Student: What is the target, and where does the binder sit?

Tutor: It is a nucleotidyltransferase domain-containing protein from Candidatus Accumulibacter. The binder, a nanobody, covers a loop and an adjoining helix rich in positive charge. Every structure and binding effect discussed here is computed rather than measured.

Student: The target sequence is: MFGHEQSRWDELLQVLRDTFQTNKDIHAAWYYGSVARGEDEPHSDLDIAVIAPDGRVDETVESVRQALREVEDRLYLSCSVVGLSPSDVARLSGGDDWWQNMARDAKILKGVGPEPYAAKLIRQSTKT

The starting nanobody is: EVQLVESGGGLVQAGGSLRLSCVASGIISDDNLMAWYRQPPGNERDWVATIIDDDLFYADSVKGRFTVSRDNAKNTLYLQMNSLEPEDTATYYCWDFDNDIWGQGTLVTVSS

Co-folded model of the target and the binder:
Amino acid sequence: MFGHEQSRWDELLQVLRDTFQTNKDIHAAWYYGSVARGEDEPHSDLDIAVIAPDGRVDETVESVRQALREVEDRLYLSCSVVGLSPSDVARLSGGDDWWQNMARDAKILKGVGPEPYAAKLIRQSTKT
Amino acid sequence: EVQLVESGGGLVQAGGSLRLSCVASGIISDDNLMAWYRQPPGNERDWVATIIDDDLFYADSVKGRFTVSRDNAKNTLYLQMNSLEPEDTATYYCWDFDNDIWGQGTLVTVSS
């Protein structure tokens, strides 16, 4: 039987890539979890992390959610969007279990992956 | 303002090696996150490797075969590619994350 869910995920991912490319407040973006592992179930969300400047995370997440409403409704899919600032990344990458699981599975929507991004932030903080 | 120019691509037999270069027209700080991406024919760009200062990161598909490095005196980023396989055939791009600047790409073709 043809994989209708995989085709809808591919379309949603392409809309996300296009949306994020034009938003300069998004430093990096990743999808993770069951869809990224190819283990999604019919009720799975597409788990998304979006990196935006300190102080602009909530605005950026809301903008992303608004941009996604039409495609989610049309495709009968759901996104779970988590916003992080560079400060959040620096803190979480220091041993947080959620971060470790997310970073293991992550696929890039914009920018670089979670581990190089965190490494850049940590090196900046330790060069004093 | 900074421009990136890749070179070193070409035709190579499977099992062979190539070294790609990415020359910057301006100074690239060690703190800049620099990366190699590749785009196989008819496919999306895939991440290959990243360097920040002396931290190195590789995609699983290239670990142990590819090495990224930098020569600051020459403003040049390198990708040493060993044990090349036909699936490594792609246009290879250099990217400066901090400035969001891409090179124009260099084609690598690996024949079986």

Numbering each chain sequentially, without an antibody scheme, what touches what?

Tutor: On the target's loop, binder Y37 hydrogen-bonds to the G111 backbone, and W95 rests on G111 and V112. Binder L33 and F97 span loop and helix, while T50, I52 and F57 lie along the helix. Binder aspartates pair with target K120, R123 and K127.

Student: Is it correct to say that D55V+W95V outperforms the starting design?

Tutor: No, it is predicted to underperform. Binder D55 in CDR2 forms a salt bridge with target R123, and W95 in CDR3 covers the loop. Valines remove that charge and much of that bulk, either of which could matter, but the variant cannot be placed reliably.

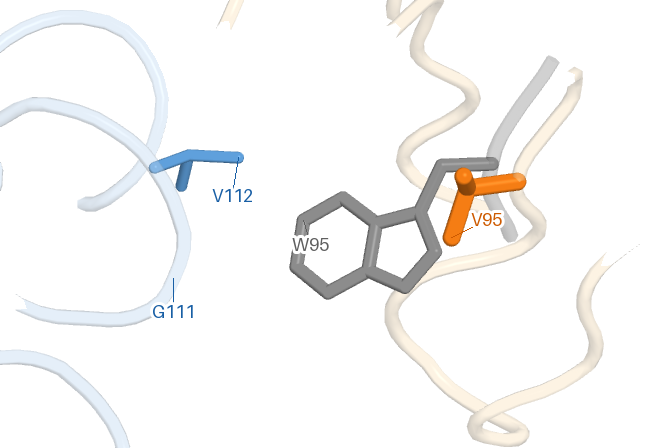
W95V near target G111 and V112, with the old side chain gray, the new one orange and target residues blue. The close-ups each come from a single predicted structure, whose polar contacts are dashed; the text counts only contacts that most of the models share.

Student: Is F57L+D98N tolerated without loss of affinity?

Tutor: No, predicted affinity falls sharply. Binder F57 lies against target E115, P116 and A119, and binder D98 pairs with target K120. Losing the ring or the charge may hurt, though no dependable model shows the new contacts.

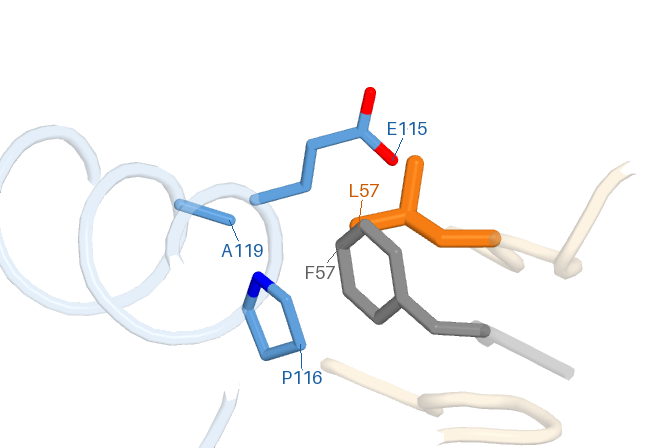
F57L beside target E115, P116 and A119.

Student: Quick check on F97Y+D98N: gain, loss, or wash?

Tutor: A large predicted loss, with an uncertain pose. Binder F97 nestles against target V112, Y117 and K120. Tyrosine adds a hydroxyl that may fit poorly there, while D98N again removes a negative charge facing K120.

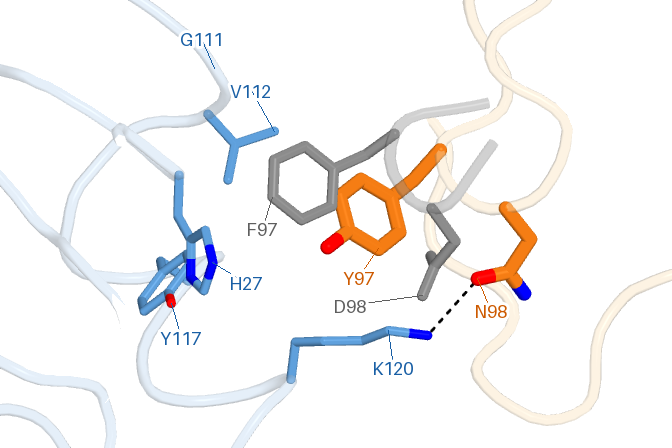
F97Y+D98N among target H27, G111, V112, Y117 and K120.

Student: Is D55E+W95Y predicted to be the better binder?

Tutor: Yes, far better, and it becomes the working design. Binder Y95 keeps tryptophan's contacts with target G111 and V112. E55 gives up the salt bridge to target R123 and only grazes A119, which binder F57 stops touching. The smaller ring may suit the loop, but these contacts neither explain the gain nor separate the mutations.

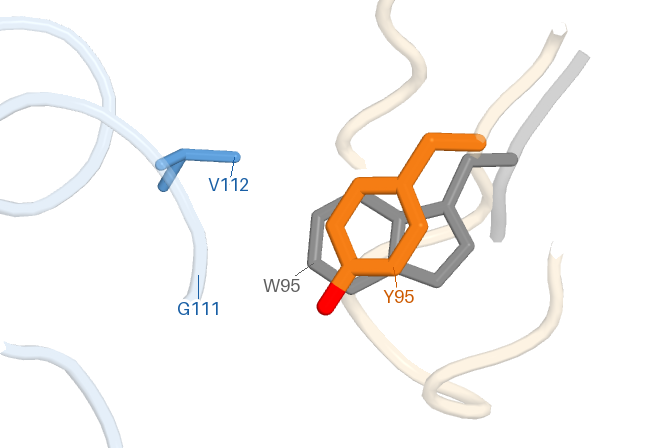
W95Y against target G111 and V112.

Student: Does L33E+D98E outperform the working design?

Tutor: No, it is predicted to underperform badly, and its placement is unclear. Binder L33 in CDR1 sits among target V112, P116 and K120, where burying a carboxylate is probably costly. D98E retains the charge facing K120 but lengthens its reach.

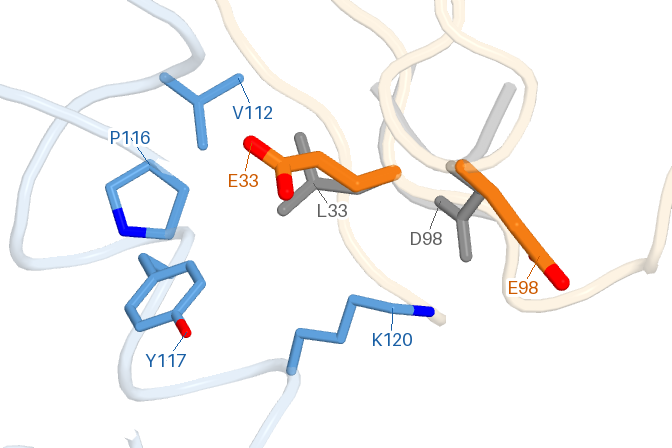
L33E+D98E laid onto the earlier pose, with target V112, P116, Y117 and K120.

Student: Is F97H tolerated?

Tutor: No, much of the predicted affinity is lost. Both rings touch target G111, V112 and Y117, so the partners are unchanged. Histidine is smaller and more polar, which suggests that this patch needs phenylalanine's hydrophobic surface.

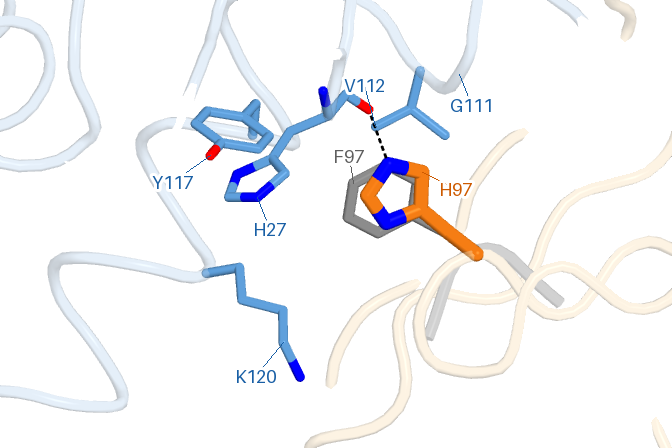
F97H with target G111, V112 and Y117.

Student: L33F+D98N: gain, loss, or wash?

Tutor: A large computed loss, with no trustworthy pose. Phenylalanine may crowd leucine's place among target V112, P116 and K120, and asparagine cannot keep the K120 salt bridge. Either could be responsible.

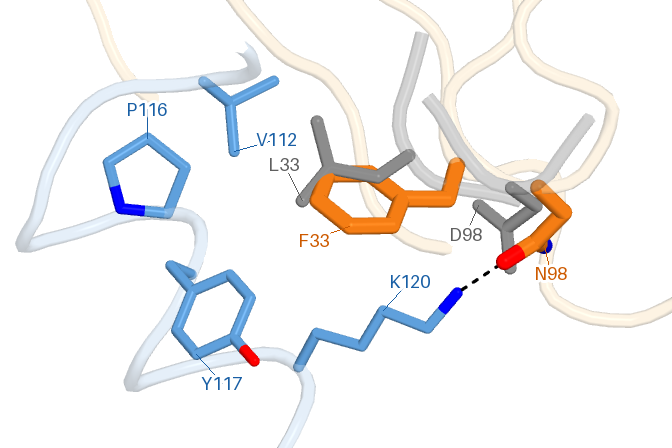
L33F+D98N near target V112, P116, Y117 and K120.

Student: Is T50F+F57H predicted to bind better?

Tutor: No, far worse. Binder T50 touches target P116, whereas F50 spreads across E115, P116 and A119, and binder H57 loses its hold on the helix. The nanobody shifts, its E44 gaining a hydrogen bond to target Y31 while its L33, Y37 and W47 lose target V112, G111 and I108 respectively. Bulk at position 50 may pry it off the loop.

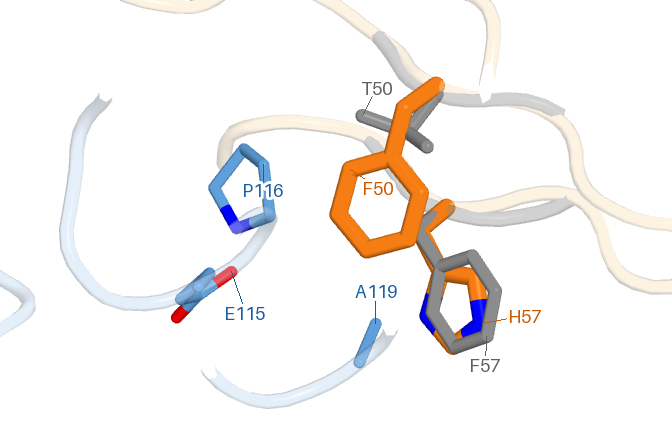
T50F+F57H at target E115, P116 and A119, with the old binder laid onto the new pose.

Student: Is it correct that D30E+D31R beats the working design?

Tutor: No, it is expected to fall far short. Binder D30 only brushes target R123, but D31 pairs with R123 and K127 and makes a backbone hydrogen bond to K120. Neither replacement keeps a stable contact, although binder E55 picks up R123. The positive helix plausibly repels arginine.

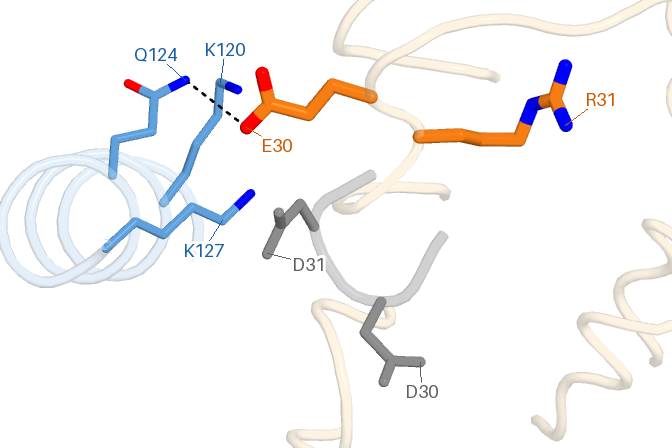
D30E+D31R near target K120, Q124 and K127, with the old binder laid onto the new pose.

Student: Does D30Y+Y95L preserve affinity?

Tutor: No, modelled affinity drops steeply. Neither new side chain settles on the target, so position 95 loses target G111 and V112. Binder D31 also loses its salt bridge to target R123, so the damage could arise at either site.

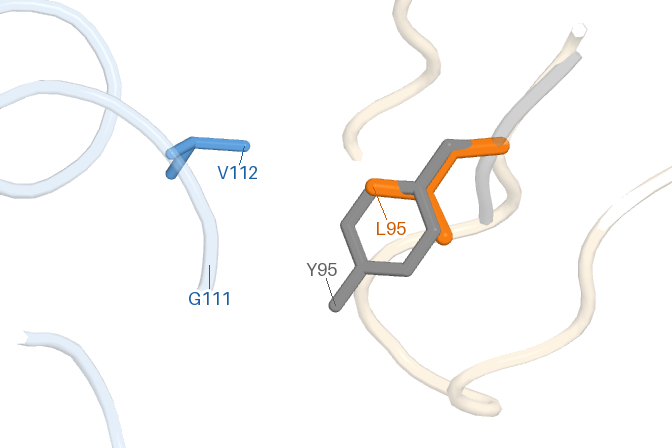
Y95L beside target G111 and V112.

Student: And F57W: gain, loss, or wash?

Tutor: A predicted gain, and it joins the working design. Tryptophan keeps the packing against target E115 and P116, reaches A119 and hydrogen-bonds to E115. Its broader ring and its NH donor, which phenylalanine lacks, probably account for the improvement.

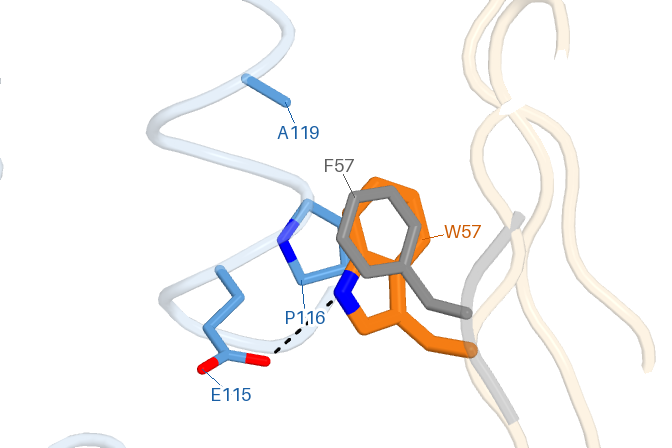
F57W against target E115, P116 and A119.

Student: Is L33V predicted to be the better binder?

Tutor: No, comparable, so the working design stays as it is. The shorter valine keeps target V112 and K120 but loses P116. Meanwhile, contact with target A119 passes from binder W57 to I52. Reaching P116 from position 33 seems dispensable.

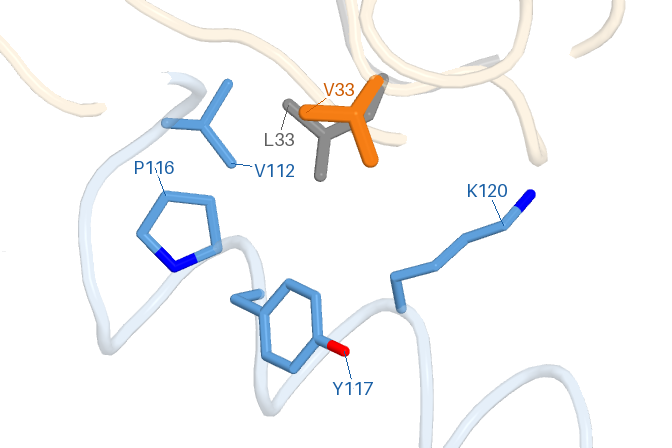
L33V among target V112, P116, Y117 and K120.

Student: Does L33V+I52L outperform the working design?

Tutor: Yes, it is predicted to, and both mutations carry forward. V33 again touches target V112 and K120. L52 keeps isoleucine's contacts with target K120 and R123 and adds A119. Since L33V alone is neutral, leucine's different branching probably supplies the gain, at least alongside V33.

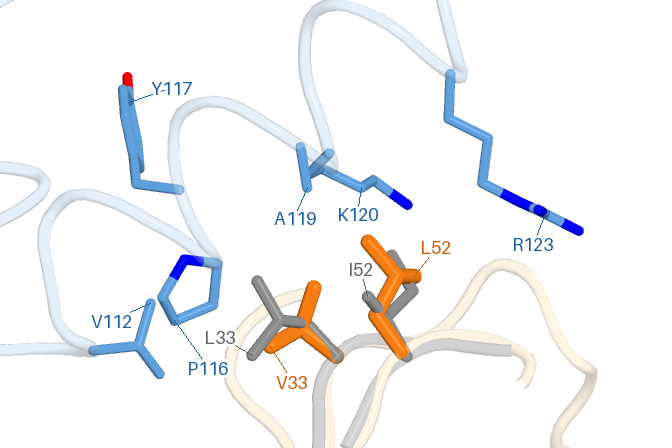
L33V+I52L with target V112, P116, A119, K120 and R123.

Student: Is Y95A+F97Q tolerated?

Tutor: No, the predicted loss is large. Binder A95 no longer reaches target G111. Q97 hydrogen-bonds to the G111 backbone and still touches target V112, but loses Y117. The new bond apparently cannot make up for the missing rings.

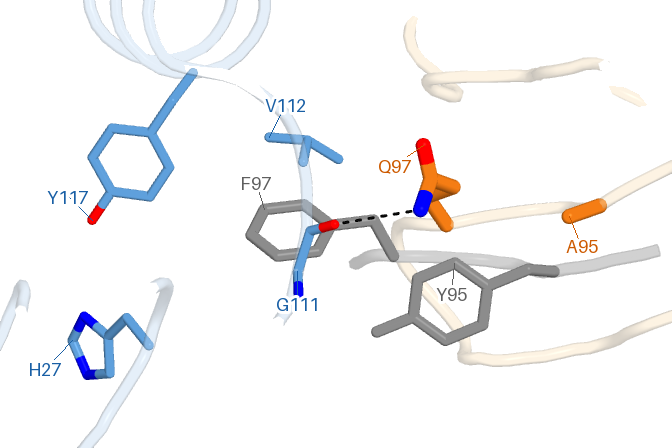
Y95A+F97Q near target H27, G111, V112 and Y117.

Student: Quick check on D53E+D98Y: gain, loss, or wash?

Tutor: A large predicted loss. E53 preserves the packing and salt bridge with target R123, which gains binder D54 and E55 as partners but loses D31. Y98 gives up the salt bridge to target K120 and finds no lasting substitute. That seems the likelier cause, though it is not isolated.

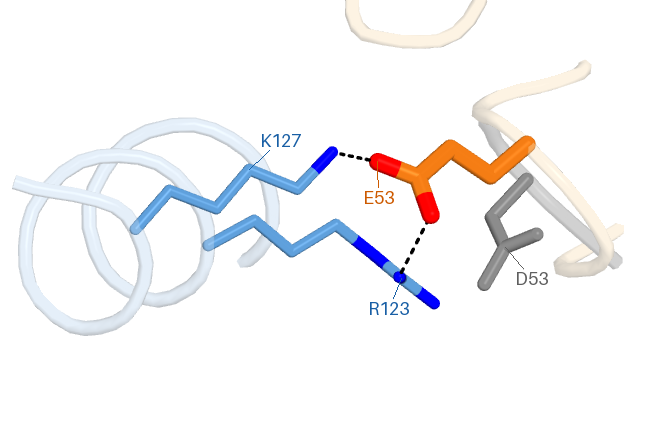
D53E beside target R123 and K127.

Student: Is L52I+Y95W predicted to bind better?

Tutor: No, far worse. Both mutations restore starting residues. I52 touches target A119, K120 and R123 just as leucine does, and W95 keeps target G111 while adding V112. The contacts leave this drop unexplained.

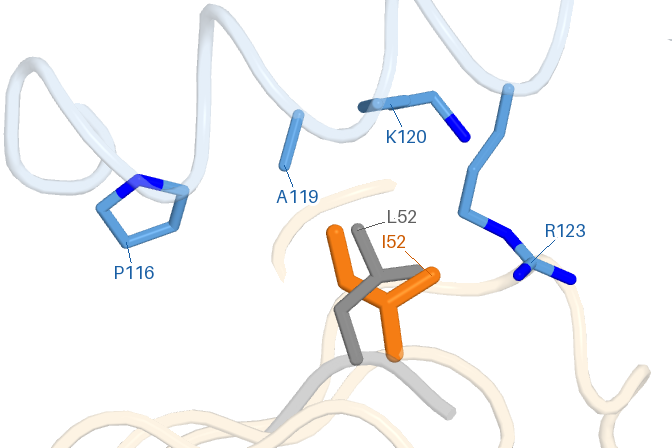
L52I with target P116, A119, K120 and R123.

Student: Which design is best overall?

Tutor: The one carrying L33V+I52L+D55E+F57W+W95Y. It is predicted to bind far better than the start, with a confidently modelled interface. Its sequence is: EVQLVESGGGLVQAGGSLRLSCVASGIISDDNVMAWYRQPPGNERDWVATILDDELWYADSVKGRFTVSRDNAKNTLYLQMNSLEPEDTATYYCYDFDNDIWGQGTLVTVSS

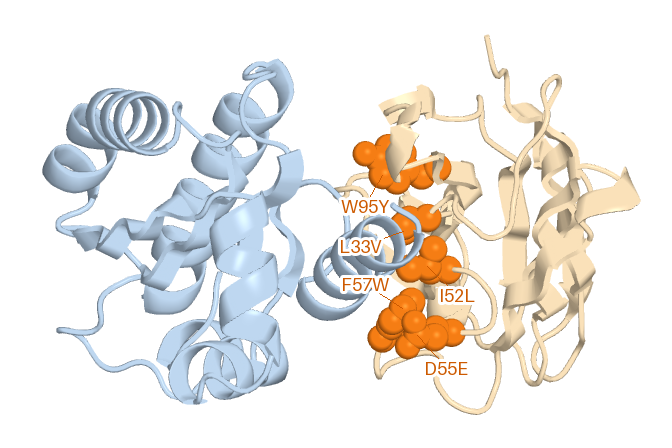
The final complex, with the target pale blue, the binder pale orange and side chains that differ from the start as orange spheres.

Student: So what does this target want from a binder?

Tutor: At the target's loop, the predictions favor binder Y95 and F97, supported by the hydrogen bond from Y37. Along the helix, they favor tryptophan at binder position 57, leucine at 52 and a modest aliphatic residue, valine or leucine, at 33. Acidic binder residues D31, D53 and D98 complement target K127, R123 and K120.

They disfavor a polar replacement at binder position 97. On weaker evidence from paired mutations, they also disfavor nonaromatic residues at 95, bulk at 50, smaller side chains at 57, charge or a ring at 33, and positive charge at 31. Every design that alters D98 fares far worse, although none alters it alone.